The target is the tail terminator from Mycobacterium.

Target sequence: MTIPILGTPSAYRLTRNYFLAECPARGWPTNFEQRVPDPLPSGRRFWTCELLNTVKPLRFTSSQLLQLRYYDPNGARAEQIAFDAWELWQVMPSFGLVQDVEHAGGPTSQKDPDYPDLERYVITAWVTVVNTNPVITP

Starting nanobody, numbered sequentially along the chain: EVQLVESGGGLVQTGGSLRLSCTASGSGIDLGAMGWYRQVPGTQYELVAGIGINGFALYEDSVKGRFTISRDNAKNTLYLQMNSLKPEDTGMYYCAGFNKRTRTDSWGQGTQVTVSS

Backbone model:
């Protein structure tokens, strides 16, 4: 019998899909990738999100530490959107796979030295998910 | 600190049923995922069933359809209903829970389940 490979859902992709579904109605940018886009999008407003750490509580779940970043040339708008984004993120729907979104840091202003003309706000959270393939669980 | 205490184990004949309970006690209880694990003599620990904070449940293939995991978050209690028991289900059953405050797993002391022919 071949040992099945456990299917760990990507908290990054779940978070990205959630934000992209919500962003248009709020007038928020829809550029949302792991790295700063090259070239920068028109208006120079965009998101990045990076996986910082993963732990596996009780082996059948995965808790993934994500850093969500919002870039905007306008500081007041950047601050408001960052606080609203945290409110949105913490209520990400629990459709079985997403068990919890736990605050770990932010929103805080943290300039990106490679983009001195942009403001950047950073939010960090643990997103806990259950493995998607019950057949793979031990 | 959170302590997990199992109960409900015992001796039962093949085809019988048992219900295991696991109650968390301590200050500041904040448990995420929980699960039942078992160890049979000469083997590694194995996950029997797991359950997320929102009730999403997973089962080992050999117990699907026979065992049901559930939790009562208000009582900080985890359950395992075990039906159609087989001698192969004999082992020490452990309750485990993810302690969100310490971000570590907590384990009970175990309860013995013995299934006779």
């Amino acid at each position: 019998m071949t040992i099945p490979i456990l299917g760990t859902p990507s908290a990054y992709r779940l978070t990205r899909n959630y934000f992209l579904a919500e962003c248009p109605a709020r007038g928020w940018p829809t550029n949302f990738e792991q790295r700063v886009p090259d070239p920068l999008p028109s208006g120079r407003r965009f998101w990045t999100c990076e996986l910082l750490n993963t732990v596996k509580p009780l082996r059948f779940t995965s808790s993934q530490l994500l850093q969500l970043r919002y870039y905007d040339p306008n500081g007041a708008r950047a601050e408001q959107i960052a606080f609203d984004a945290w409110e949105l993120w913490q209520v990400m729907p629990s459709f079985g796979l997403v068990q919890d979104v736990e605050h770990a840091g932010g929103p805080t202003s943290q300039k990106d030295p490679d983009y001195p003309d942009l403001e950047r706000y950073v939010i960090t959270a643990w997103v806990t998910v259950v493995n998607t393939n019950p057949v793979i669980t031990p | 600190e959170v302590q997990l205490v199992e109960s409900g184990g015992g001796l039962v004949q093949t085809g019988g049923s048992l219900r295991l309970s696991c109650t968390a006690s301590g200050s500041g209880i904040d448990l995420g995922a929980m699960g039942w694990y078992r160890q049979v003599p000469g083997t590694q620990y194995e996950l029997v069933a797991g359950i997320g904070i929102n009730g999403f449940a997973l089962y080992e293939d050999s117990v699907k359809g026979r065992f049901t995991i559930s939790r009562d978050n208000a009582k900080n209690t985890l359950y395992l209903q075990m039906n159609s028991l087989k001698p192969e289900d004999t082992g020490m059953y452990y309750c485990a829970g993810f302690n969100k405050r310490t971000r570590t797993d907590s384990w009970g002391q175990g309860t013995q389940v013995t299934v006779s022919s």

All structures and effects described here come from computational prediction rather than measurement.

With isoleucine in place of Phe56 (CDR2) and serine in place of Ala96 (CDR3), the binder's predicted affinity moves sharply downward. Phe56 had rested on the target's Gly96 and Val130, while Ala96 only grazed the target's Leu58. The variant has no reliable pose, so the damage cannot be traced to either swap. The parent, meaning the best design so far, stays in place until a variant beats it.

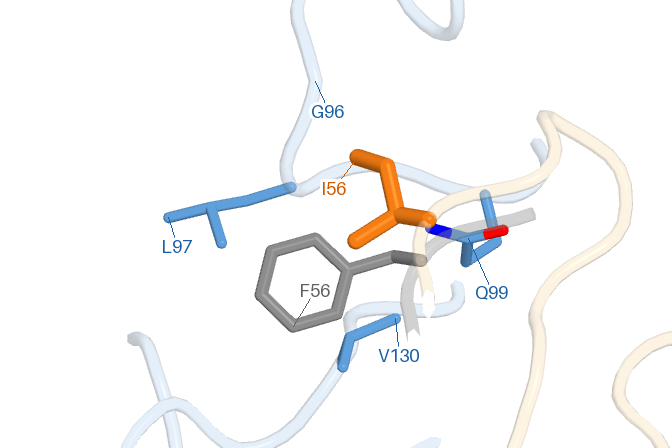
Isoleucine in place of Phe56 near target Gly96, Leu97, Gln99 and Val130, with the old side chain gray, the new one orange and target residues blue. Each close-up shows one of several predicted models, with close polar atoms joined by dashes; the description keeps to bonds found in a majority of the models.

Predicted binding by the variant with valine in place of Gly97 and arginine in place of Lys100, both in CDR3, surpasses that of the parent. Arginine keeps lysine's salt bridge to the target's Asp100 and its contact with Glu102. Val97, like the glycine, scarcely reaches the target, but neighboring Ala96 now meets the target's Leu58. Arginine's broad charged group may suit the acidic patch, or valine may steady the loop. Both swaps enter the parent.

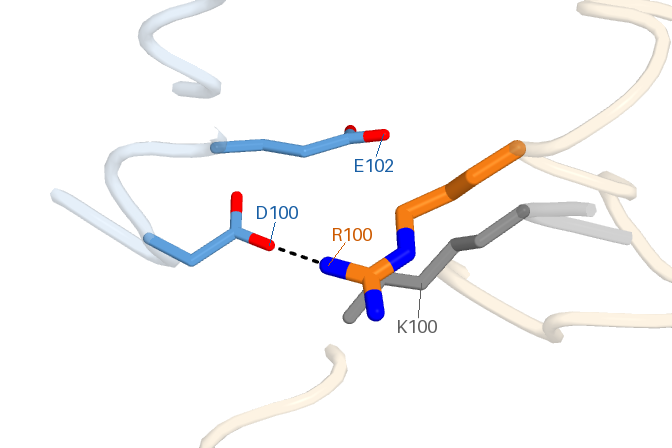
Arginine in place of Lys100, with target Asp100 and Glu102.

Introduced into the parent, lysine in place of Arg103 (CDR3) produces a large loss in predicted binding. The arginine had paired with the target's Glu102, hydrogen-bonded to Ser63 and lain against Trp126. Lysine pairs with the target's Asp100 instead, the pose shifts, and CDR2 loses hydrogen bonds to the target's Gln99. Positive charge alone seems insufficient here.

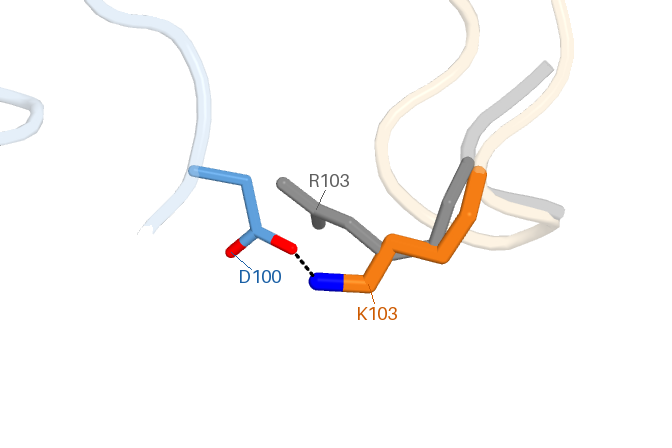
Lysine in place of Arg103, with target Asp100 and the old binder overlaid on the new pose.

Valine in place of both Ala33 and Met34 (CDR1) improves predicted affinity. Ala33 touched only the target's Phe60, whereas Val33 also reaches Leu58 and Thr61, plausibly filling space against this largely nonpolar loop. Position 34 stays at the margin, although its share of the gain is not isolated. CDR2 also rearranges its hydrogen bonds to the target's Gln99. Both valines are carried forward.

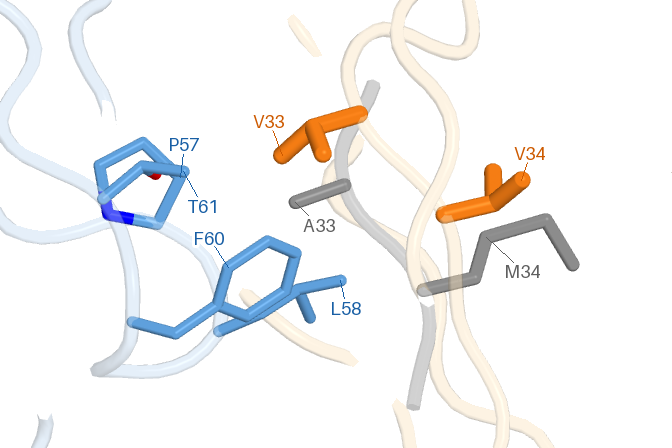
Valines in place of Ala33 and Met34, with target Pro57, Leu58, Phe60 and Thr61.

Serine in place of Arg100 makes for a much worse binder in the prediction. Short and uncharged, serine cannot replace the salt bridge to the target's Asp100 and finds no lasting contact. The pose shifts and CDR2 loses bonds to the target's Val98 and Gln99, suggesting that the charge pair helps position the whole binder.

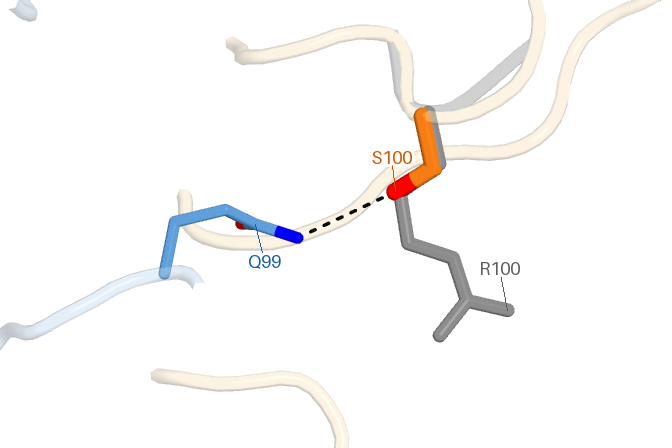
Serine in place of Arg100, with target Gln99 and the old binder overlaid on the new pose.

With methionine in place of Phe98 (CDR3) and histidine in place of Arg103, binding is expected to decrease steeply relative to the parent. Methionine keeps the phenylalanine's contact with the target's Pro57 but loses Leu58. Histidine still lies against the target's Trp126, but the salt bridge to Glu102 becomes a hydrogen bond, as befits a mostly neutral side chain. Either change could be costly.

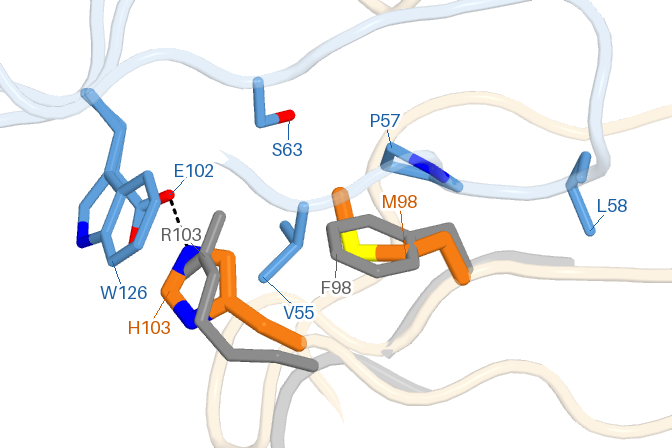
Methionine in place of Phe98 and histidine in place of Arg103, with target Pro57, Leu58, Glu102 and Trp126.

Under the swap to phenylalanine in place of Gly50 (CDR2), predicted affinity falls a long way. The glycine only brushed the target's Phe60. The new ring contacts the target's Leu97, Gln99 and Val130, but in a shifted pose where binder residues 53 and 54 lose their hydrogen bonds to the backbone of Val98 and Gln99. The original fit probably has no room for such bulk.

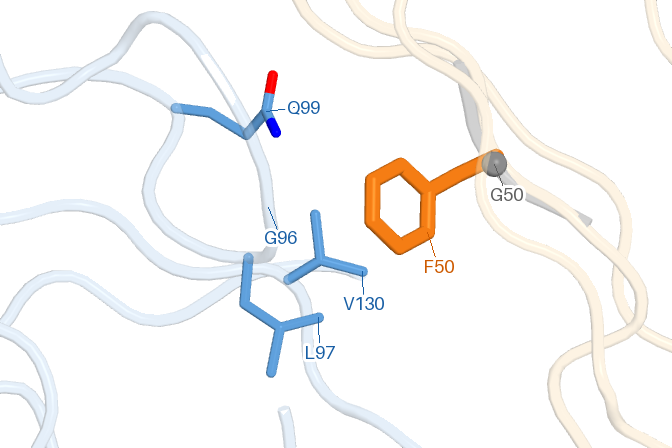
Phenylalanine in place of Gly50, with target Leu97, Gln99 and Val130 and the old binder overlaid on the new pose.

Modelled binding by the variant with asparagine in place of Val33 trails far behind that of the parent. Asparagine gives up the target's Leu58, Phe60 and Thr61 and rests on Gln99 instead, while the binder's Ile53 loses its backbone bond to that residue. A polar amide is likely a poor match for the hydrophobic surface that valine covered.

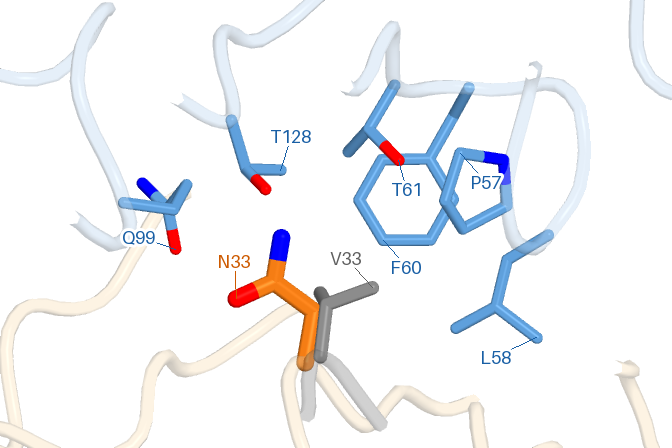
Asparagine in place of Val33, with target Leu58, Phe60, Thr61 and Gln99.

Introduced together into CDR2, leucines in place of Gly52 and Phe56 produce a large predicted loss in binding. Gly52 had bonded through its backbone to the target's Gln99; Leu52 instead presses against Phe60, Gln99 and Val130. Leu56 leaves the target's Ser94 and Gly96, where the ring had sat. Residues 53 and 54 of the binder lose bonds to the target backbone, perhaps through crowding at 52, though the swaps are not separated.

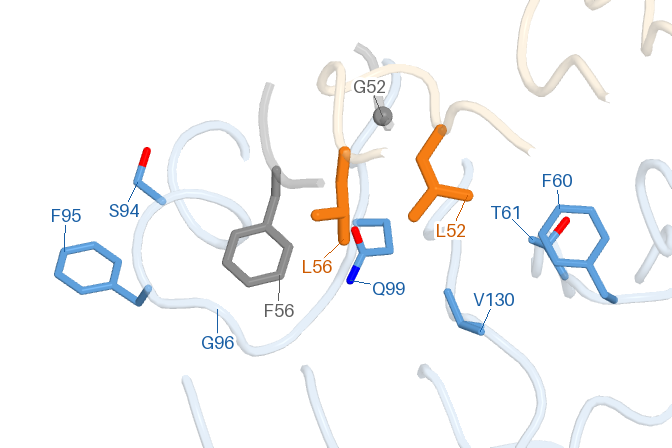
Leucines in place of Gly52 and Phe56, with target Phe60, Ser94, Gly96, Gln99 and Val130.

Proline in place of Ile53 (CDR2) raises predicted affinity. It keeps isoleucine's contact with the target's Asp100 but loses the backbone hydrogen bond to Gln99, which now bonds to the backbone of the binder's Phe56. Val33 also trades the target's Phe60 for Gln99. Proline's rigid ring may hold the loop in a shape that suits this surface. This variant becomes the parent.

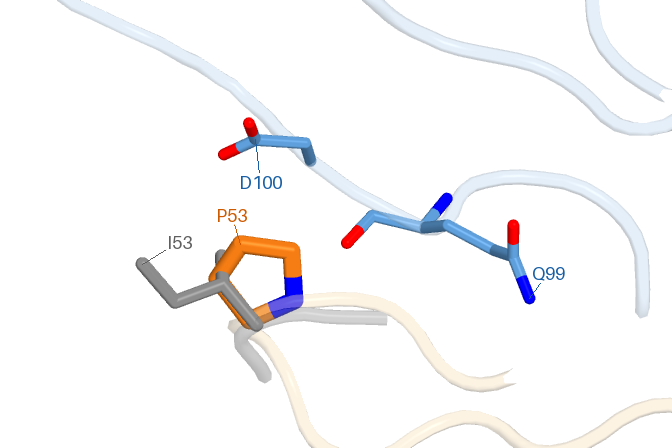
Proline in place of Ile53, with target Gln99 and Asp100.

Serine in place of Gly52 with arginine in place of Asn54 (CDR2) makes for a far poorer predicted binder. Asn54 had hydrogen-bonded to the backbone of the target's Val98 and Gln99. The variant docks differently, with Arg54 against the target's Val91 and Ser52, like the glycine, making little contact. Losing the compact asparagine is a plausible cause, but serine may contribute.

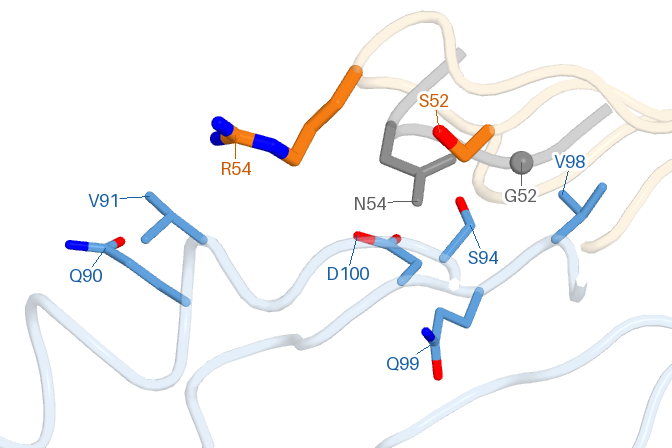
Serine in place of Gly52 and arginine in place of Asn54, with target Val91, Val98 and Gln99.

With isoleucine in place of Phe56 as the only swap, binding is expected to stay about level with the parent. Isoleucine covers less of the target, losing its packing against Gly96, Leu97 and Gln99, but it retains Ser94 and the backbone bond to Gln99. The ring thus appears dispensable here. This casts suspicion on Ser96 in the first variant, although that parent was different. Phe56 stays.

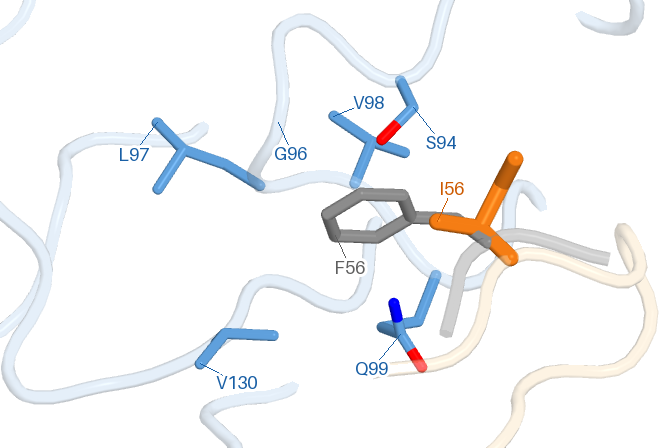
Isoleucine in place of Phe56, with target Ser94, Gly96, Leu97 and Gln99.

With glycine in place of Asp105 (CDR3), modelled affinity drops sharply. The aspartate had nestled against the target's Pro57 and Leu58 and hydrogen-bonded to the Leu58 backbone. Glycine makes a backbone bond to Pro57, but the pose shifts and the framework's Tyr37 and Leu47 lose their holds on the target's Leu58 and Phe60. New framework contacts near the target's C-terminus do not compensate, so the aspartate probably anchors this loop.

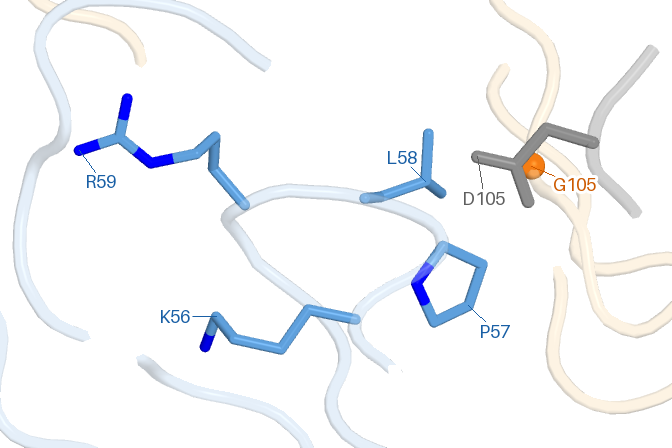
Glycine in place of Asp105, with target Lys56, Pro57, Leu58 and Arg59.

Predicted binding by the variant with valine in place of Phe98 falls far short of the parent's. The ring had covered the target's Pro57 and Leu58, and valine may be too short to do so. No dependable pose emerges to test that explanation.

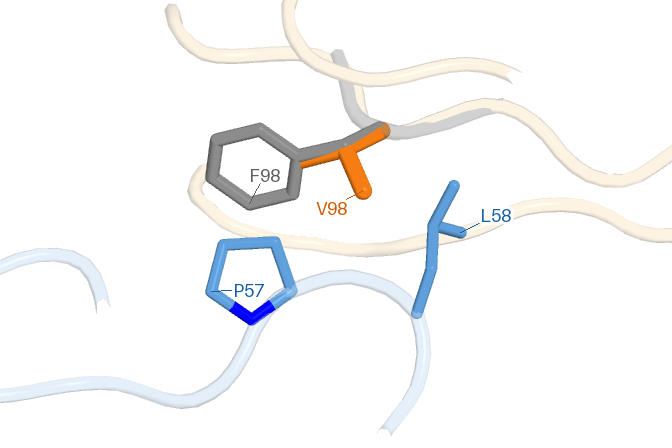
Valine in place of Phe98, overlaid on the parent's pose, with target Pro57 and Leu58.

Introduced into the parent, tryptophans in place of Arg103 and Asp105 produce a heavy loss in computed binding. The swaps remove the groups that paired with the target's Glu102 and bonded to its Leu58 backbone, and add two bulky rings. Without a trustworthy pose, lost polar contacts cannot be told apart from crowding.

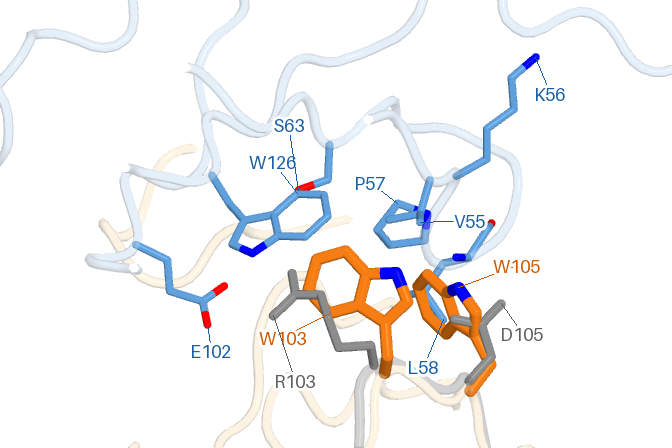
Tryptophans in place of Arg103 and Asp105, overlaid on the parent's pose, with target Pro57, Leu58, Glu102 and Trp126.

Valine in place of Ile51 (CDR2) with isoleucine in place of Pro53 weakens predicted affinity. Position 51 hardly meets the target either way. Ile53 recovers its backbone bond to the target's Gln99, but the binder's Val33, Asn54 and Phe56 each lose a contact with that residue. This largely reverses the changes seen with proline and fits its proposed role in shaping the loop, though Val51 may also matter.

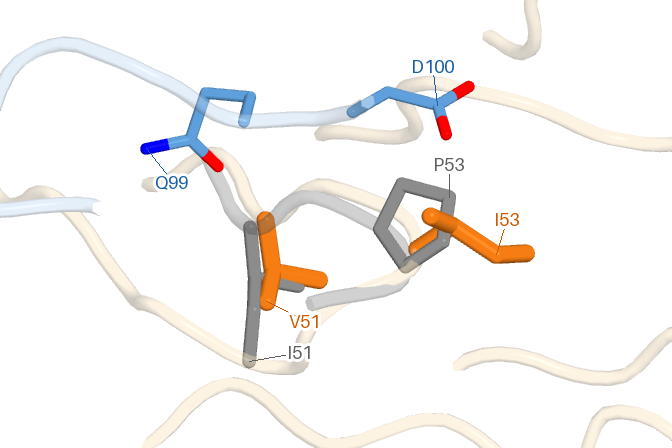
Valine in place of Ile51 and isoleucine in place of Pro53, with target Gln99 and Asp100.

Valine in place of Phe56 with aspartate in place of the binder's Leu58 (CDR2) makes for a much weaker binder as modelled. Val56 has no stable contact, and Asp58 sits by the target's Gly96 in a shifted pose, leaving Phe60 and Val130, which the leucine had covered. Since isoleucine is tolerated at 56, a charge facing that hydrophobic patch is the likelier cause, though valine is not tested alone.

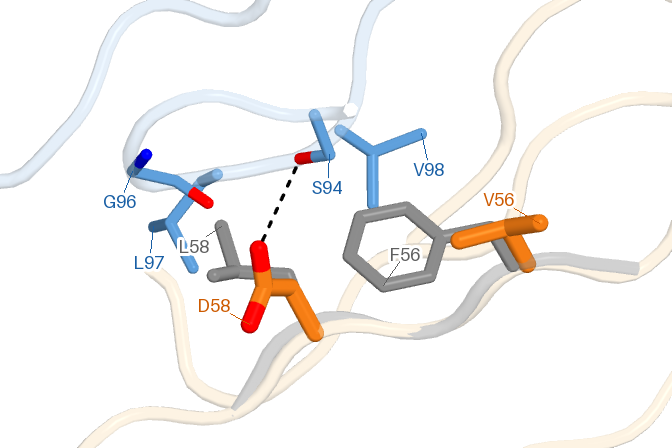
Valine in place of Phe56 and aspartate in place of Leu58, with target Ser94, Gly96 and Leu97 and the old binder overlaid on the new pose.

With methionine in place of Gly52 and lysine in place of Arg103, binding is expected to decrease greatly relative to the parent. This time lysine preserves the contacts with the target's Glu102 and Trp126. Methionine lies against the target's Gln99, while the binder's Asn54 loses its hold on that residue and its bond to the Val98 backbone. Crowding at 52 is plausible, but lysine was also costly alone in an earlier parent.

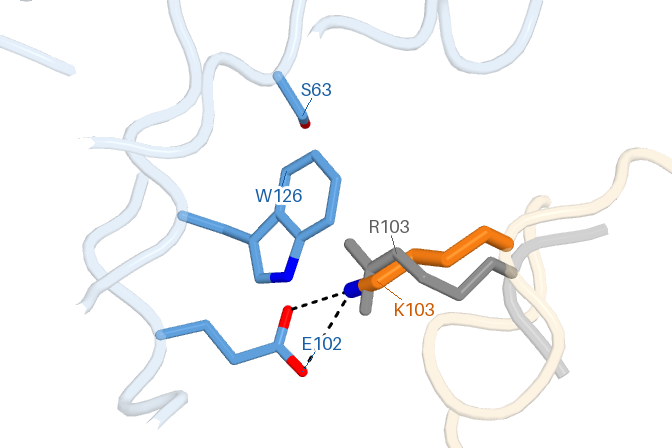
Lysine in place of Arg103, with target Ser63, Glu102 and Trp126.

The best design overall is the variant that introduced Pro53, which also carries Val33, Val34, Val97 and Arg100. It has a confidently modelled interface and is predicted to bind far better than the starting nanobody.

Its sequence: EVQLVESGGGLVQTGGSLRLSCTASGSGIDLGVVGWYRQVPGTQYELVAGIGPNGFALYEDSVKGRFTISRDNAKNTLYLQMNSLKPEDTGMYYCAVFNRRTRTDSWGQGTQVTVSS

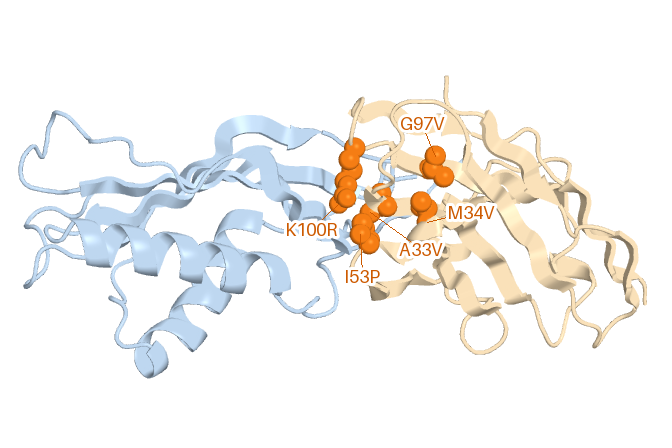
The whole final complex, with the target pale blue, the binder pale orange and side chains that differ from the start as orange spheres.

The predictions favor a binder that engages three parts of this target. The target's loop from Pro57 to Phe60, with nearby Val130, calls for hydrophobic cover from the binder's Val33, Leu47, Leu58 and Phe98, and for hydrogen bonds to its backbone from Tyr37 and Asp105. The target's acidic Asp100 and Glu102 are best met by arginines at binder positions 100 and 103, the latter also lying against Trp126. The target's Val98 and Gln99 suit a close-fitting CDR2, with glycines at 50 and 52, proline at 53, asparagine at 54, and phenylalanine or isoleucine at 56.

The predictions argue against bulk at binder position 50, a polar residue at 33, a small one at 98, and replacing Arg100 with serine, Arg103 with lysine or Asp105 with glycine. On the less direct evidence of paired swaps, they also disfavor any side chain at 52 and a charge at 58. New contacts offer little when they displace the binder from the target's backbone.